Designing a nanobody against a cyanobacterial GNAT acetyltransferase

The target was a GNAT family acetyltransferase from Cyanophyceae, possibly a single domain of it. Its binding site spanned helices, strands and loops, mixing hydrophobic and polar side chains.

Target sequence: MVTIRPFQTQDIPAIAQLFHDTVHTINAQDYSPAQLRAWAPDDLYFRDWETRCHACFTYIAEEDTQILGFAELSPAGHIGCFYCHKDHQRRGIGRQLYQALLAQADQLQLSTLTVEASITAKPFFAALGFRILQAQQVQRHQQTLTNYRMIKQLR

Starting nanobody (VHH): EVQLVESGGRLVRTGGSLRLSCAASGFTSSIKFMGWFRQAPGKEREVVAAINWGGGPTWHADFVKGRFTISRDNAKNTVYLQMNSLKPEDTAVYYCAASAPTPEPIYKVYWGQGTQVTVSS

Residues are numbered sequentially along each chain, not by an antibody scheme. The structures and binding effects here are model predictions, and experiments might show something different. Each mutant was made from the template, meaning the best design so far, and compared with it.

1. Changing P to A at position 57 (CDR2) and Y to F at position 107 (CDR3) left predicted binding about the same. Alanine kept contact with target A55 but lost T51. Phenylalanine still lay against target P6 and F57 and added Y59, while its backbone hydrogen bond moved from target Q104 to Q107. The tyrosine hydroxyl thus seemed dispensable. The template stayed as it was.

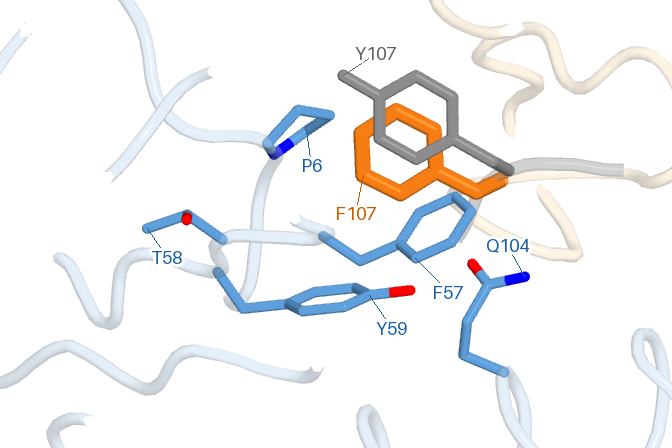
Y to F at position 107, with the old side chain gray, the new one orange, and target residues including P6, F57 and Y59 blue. Throughout, dashed lines are the polar contacts of just the one model drawn; the text counts only contacts that most of the models share.

2. Two CDR3 mutations, I to E at position 106 and K to L at position 108, were predicted to weaken binding greatly. Isoleucine had rested against target Y59 and A103, while lysine had only grazed target Q107. The mutant could not be placed reliably and was dropped. Putting a charge against a hydrophobic surface was a plausible cause.

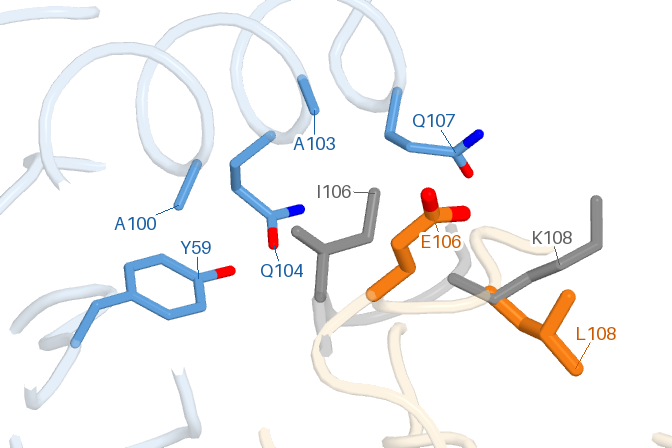
I to E at position 106 and K to L at position 108, overlaid on the template's pose near target Y59, A103 and Q107.

3. With W to I at position 59 (CDR2) and I to N at position 106, the nanobody was a far poorer predicted binder. Binder position 59 traded target A76 for P75, and asparagine made only glancing contacts. Both mutations removed nonpolar surface, so either could have been responsible. Neither was kept.

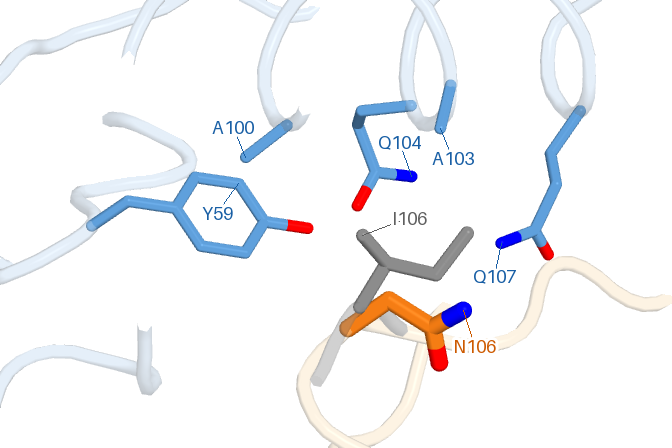
I to N at position 106, near target Y59, A100 and A103.

4. The pairing of I to V at position 106 and Y to L at position 107 was predicted to strengthen binding, and became the template. Valine kept target Y59 and A103 and added A100. Leucine preserved tyrosine's contacts and gained a backbone hydrogen bond to target Y59, although binder K32 lost its bond to target H54. Smaller hydrophobic side chains may have let CDR3 settle closer.

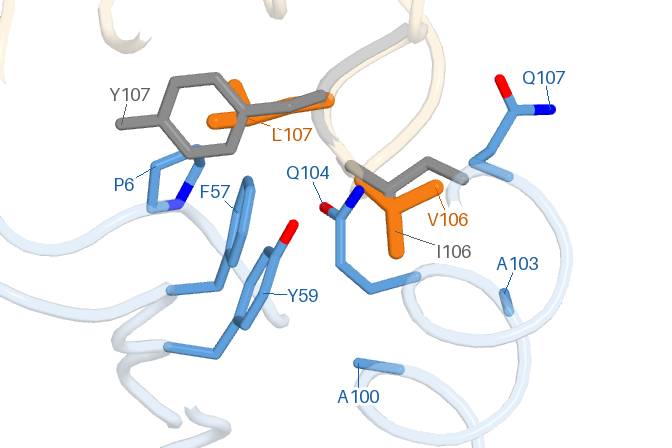
Y to L at position 107 and I to V at position 106, near target F57, Y59, A100 and A103.

5. Mutating N to Q at position 52 (CDR2) and V to L at position 109 (CDR3) was computed to be strongly unfavorable, so the template stood. Leucine reproduced valine's contacts with target Q107 and L108. Glutamine touched target H54 but lacked asparagine's hydrogen bond to its backbone, and binder W59 lost target P75. The longer amide may have fitted poorly.

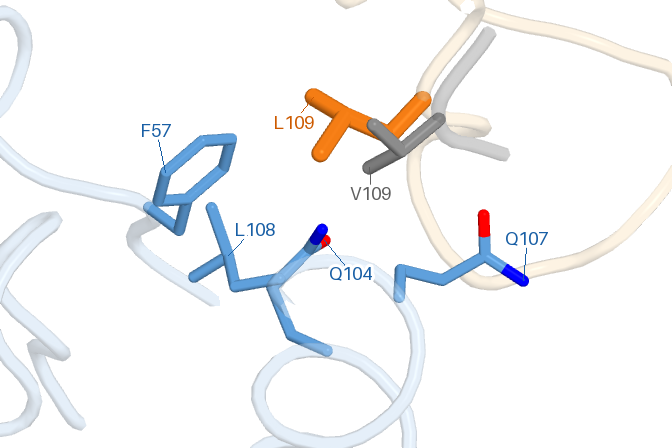
V to L at position 109, near target Q107 and L108.

6. A CDR3 mutant with P to F at position 105, V to Q at position 106 and V to S at position 109 was a much poorer predicted binder and was discarded. Proline had been peripheral, but the valines had covered target Y59, A100, A103 and L108. Making them polar probably hurt, though there was no dependable structure to inspect.

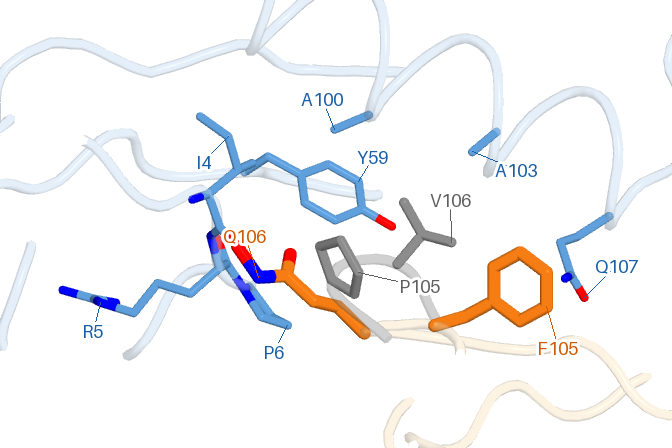
V to Q at position 106 and P to F at position 105, near target I4, P6, Y59 and A103.

7. Together, S to R at position 99 (CDR3) and L to S at position 107 were predicted to weaken binding sharply, and were not retained. Both original residues had touched target F57. The mutant's placement was uncertain, but arginine may have crowded that ring while serine left it less covered.

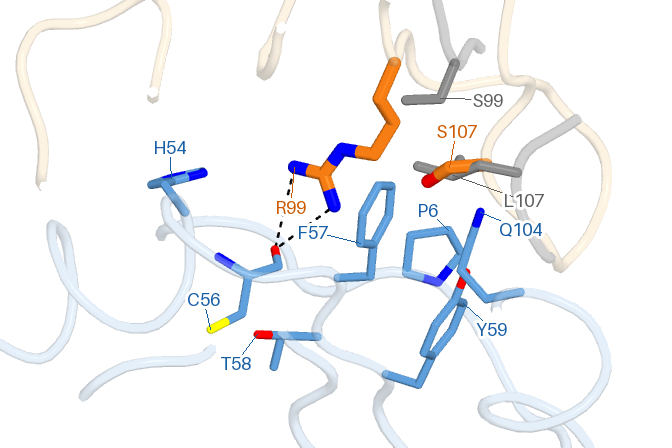
L to S at position 107 and S to R at position 99, near target P6, F57 and Y59.

8. Combining K to Y at position 32 (CDR1), N to P at position 52 and L to Q at position 107 was computed to be unfavorable. Tyrosine gained hydrogen bonds to the backbone of target C53 and C56. However, proline could not donate asparagine's bond to target H54, and glutamine lost target P6. These and neighboring losses apparently outweighed the gains, and the template remained.

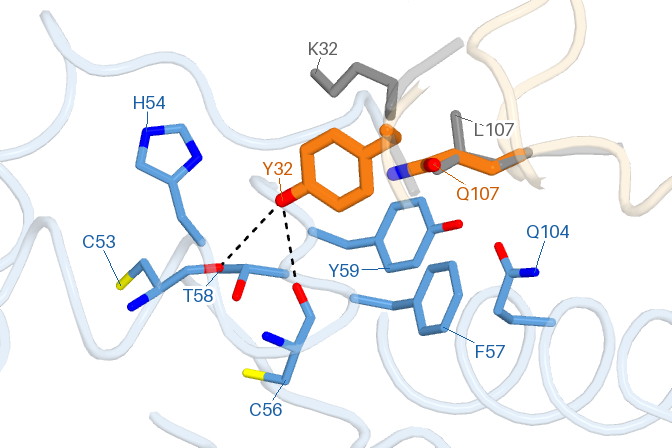
L to Q at position 107 and K to Y at position 32, near target C53, C56, F57 and Y59.

9. In CDR2, G to R at position 55 and P to V at position 57 gave a better predicted binder, which became the template. Where glycine had made no lasting contact, arginine formed a salt bridge with target E50 and leaned on H54. Valine kept target T51 and A55. The new charge pair was a likely contributor, although it was not tested alone.

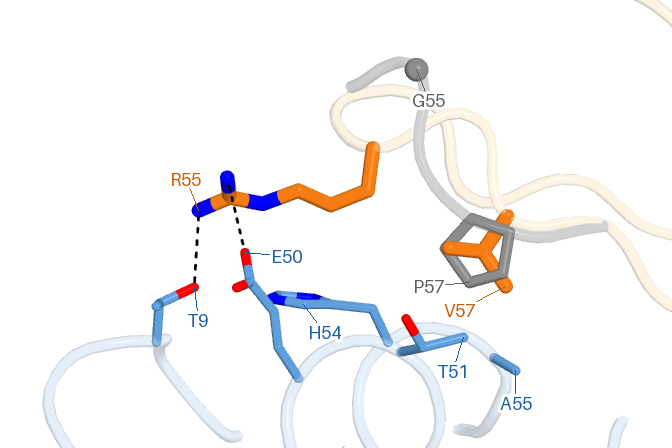
P to V at position 57 and G to R at position 55, near target E50, T51, H54 and A55.

10. Introducing N to Y at position 52 and W to P at position 59 was predicted to weaken binding. Tyrosine touched more residues but lost the hydrogen bond to target H54, and proline gave up target P75 and A76. Binder F33 also lost target H54, A55 and C56, perhaps displaced by the new ring. The mutant was set aside.

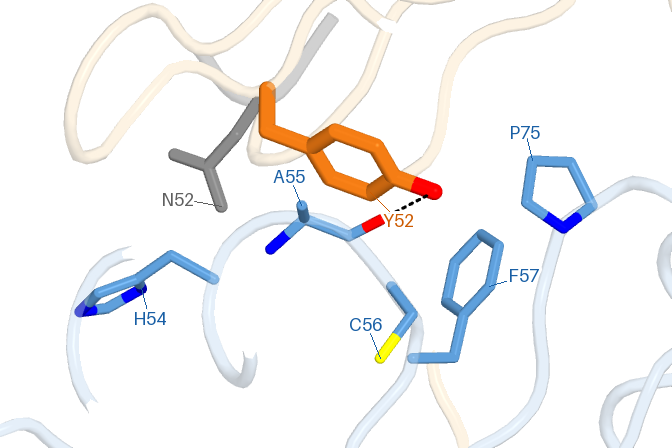
N to Y at position 52, near target H54, A55, C56 and P75.

11. The mutations N to I at position 52, R to N at position 55 and W to K at position 59 were computed to be highly unfavorable, and none was kept. They removed, respectively, the hydrogen bond to target H54, the salt bridge to E50 and the packing against P75 and A76. Binder F33 lost contacts too, suggesting that the disruption spread beyond CDR2.

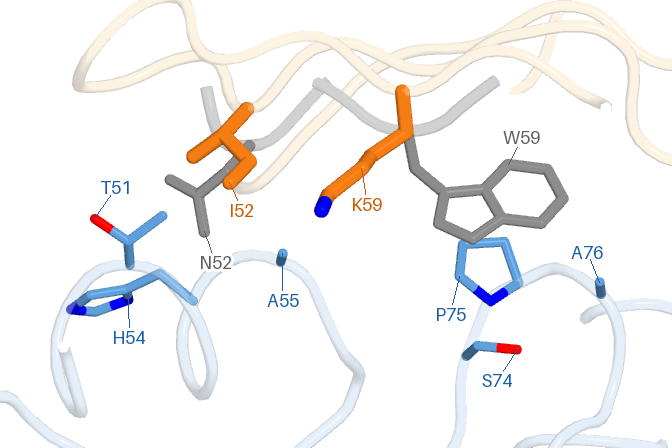
N to I at position 52 and W to K at position 59, near target H54, A55, P75 and A76.

12. Changing F to T at position 33 (CDR1), N to D at position 52 and P to D at position 105 produced a far poorer predicted binder, leaving the template in place. Phenylalanine had spanned target H54 through F57, whereas threonine merely brushed F57. Aspartate 52 still bonded to target H54, but binder V106 lost target Y59 and A100. Removing the broad aromatic face probably contributed.

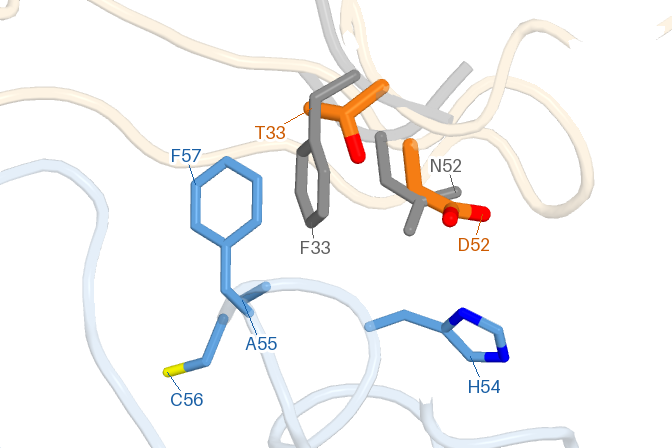
F to T at position 33 and N to D at position 52, near target H54 through F57.

13. A mutant carrying F to L at position 33, L to Y at position 107 and V to H at position 109 was computed to be very unfavorable and was dropped. Of phenylalanine's partners, leucine kept only target F57. Tyrosine lost the backbone bond to target Y59, and binder V106 lost target Y59 and A100. Histidine preserved valine's contacts, so the other two mutations seemed likelier causes.

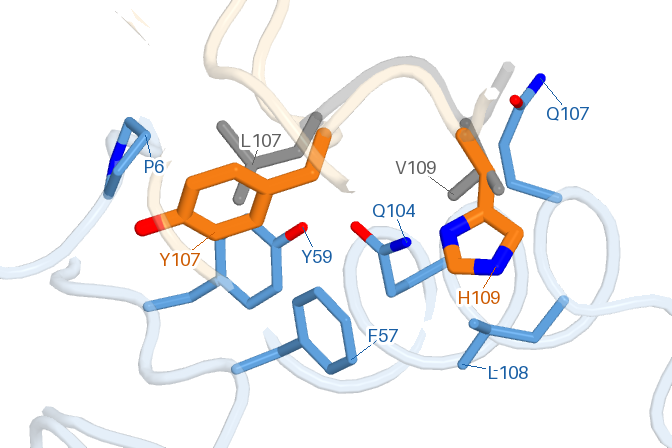
L to Y at position 107 and V to H at position 109, near target F57, Y59, Q107 and L108.

14. Mutating K to E at position 32 and E to G at position 104 (CDR3) was computed to be roughly neutral. Neither position engaged the target consistently before or after, which probably explained the tolerance for altered charge. The template was unchanged.

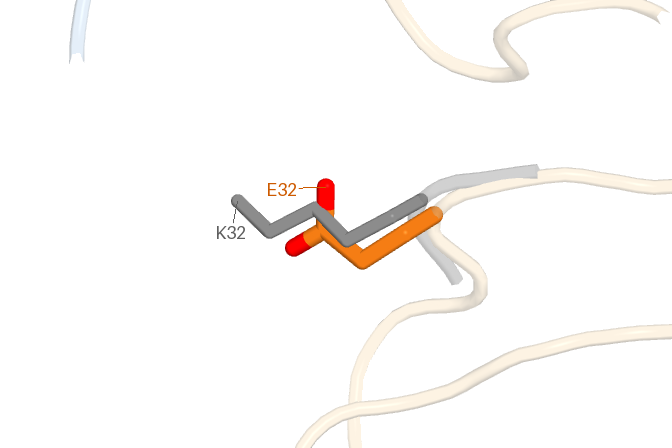
K to E at position 32, with no target residue close enough to be drawn.

15. The combination of K to E at position 32, S to A at position 99 and P to R at position 101 (CDR3) was predicted to strengthen binding, and became the template. Alanine settled against target F57, which serine had by then only skimmed, and arginine newly reached target P6. Glutamate still had no steady partner, so the added CDR3 packing was the likelier explanation.

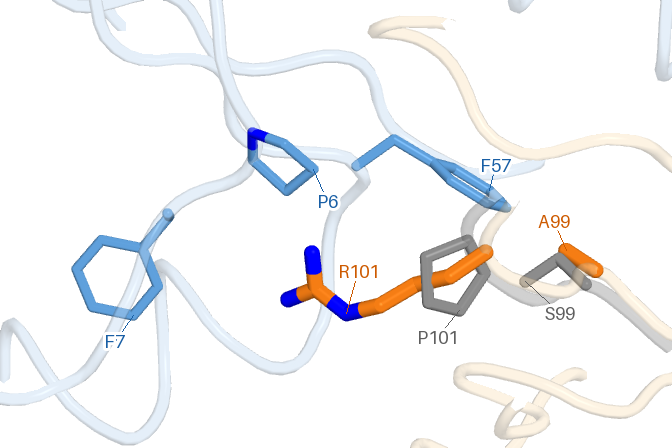
P to R at position 101 and S to A at position 99, near target P6, F7 and F57.

16. With N to H at position 52, V to F at position 106 and V to L at position 109, predicted binding hardly changed, and the template was kept. Histidine touched target H54 without the hydrogen bond. Phenylalanine kept target A103 but exchanged Y59 and A100 for Q104 and Q107. Leucine again matched valine's contacts, hinting that glutamine 52 had been the liability in mutant 5.

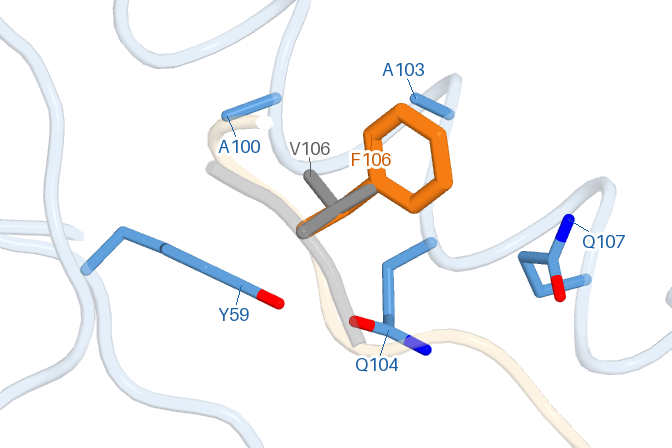
V to F at position 106, near target Y59, A103, Q104 and Q107.

The best design was mutant 15, a far better predicted binder than the starting nanobody, with a confidently modelled interface. It carried E32, R55, V57, A99, R101, V106 and L107, accumulated from mutants 4, 9 and 15.

Final sequence: EVQLVESGGRLVRTGGSLRLSCAASGFTSSIEFMGWFRQAPGKEREVVAAINWGRGVTWHADFVKGRFTISRDNAKNTVYLQMNSLKPEDTAVYYCAAAARTPEPVLKVYWGQGTQVTVSS

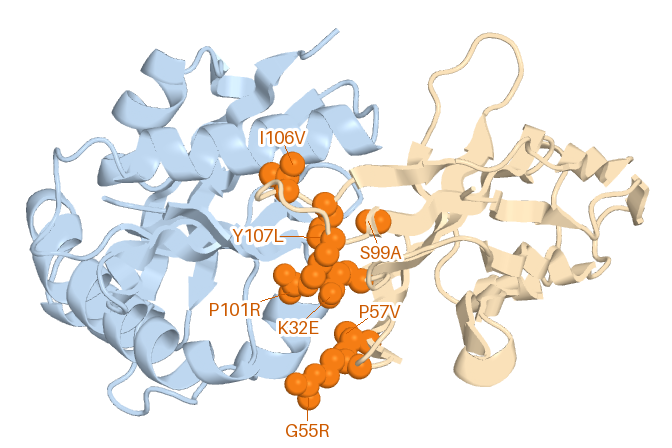
The final complex, with the target pale blue, the binder pale orange and side chains differing from the start as orange spheres.

Because mutations always came in groups, preferences at single positions remain inferences. The predictions favored a hydrophobic CDR3 over target F57, Y59, A100, A103 and L108, supplied by binder A99, V106, L107 and V109. Backbone hydrogen bonds tied this loop to target Y59, Q104 and Q107, and binder R101 extended it to target P6.

Around target H54, the predictions favored an aromatic residue at binder position 33, a compact hydrogen-bonding asparagine at 52 (histidine was tolerated), valine at 57 and an arginine at 55 that reached target E50. Binder W59 covered target P75 and A76, while the untested framework residues V47 and W111 added nonpolar contact.

The changes to avoid, by these predictions, were polar or charged residues at binder position 106, serine or glutamine at 107, most replacements of N52, and loss of the aromatic rings at 33 and 59.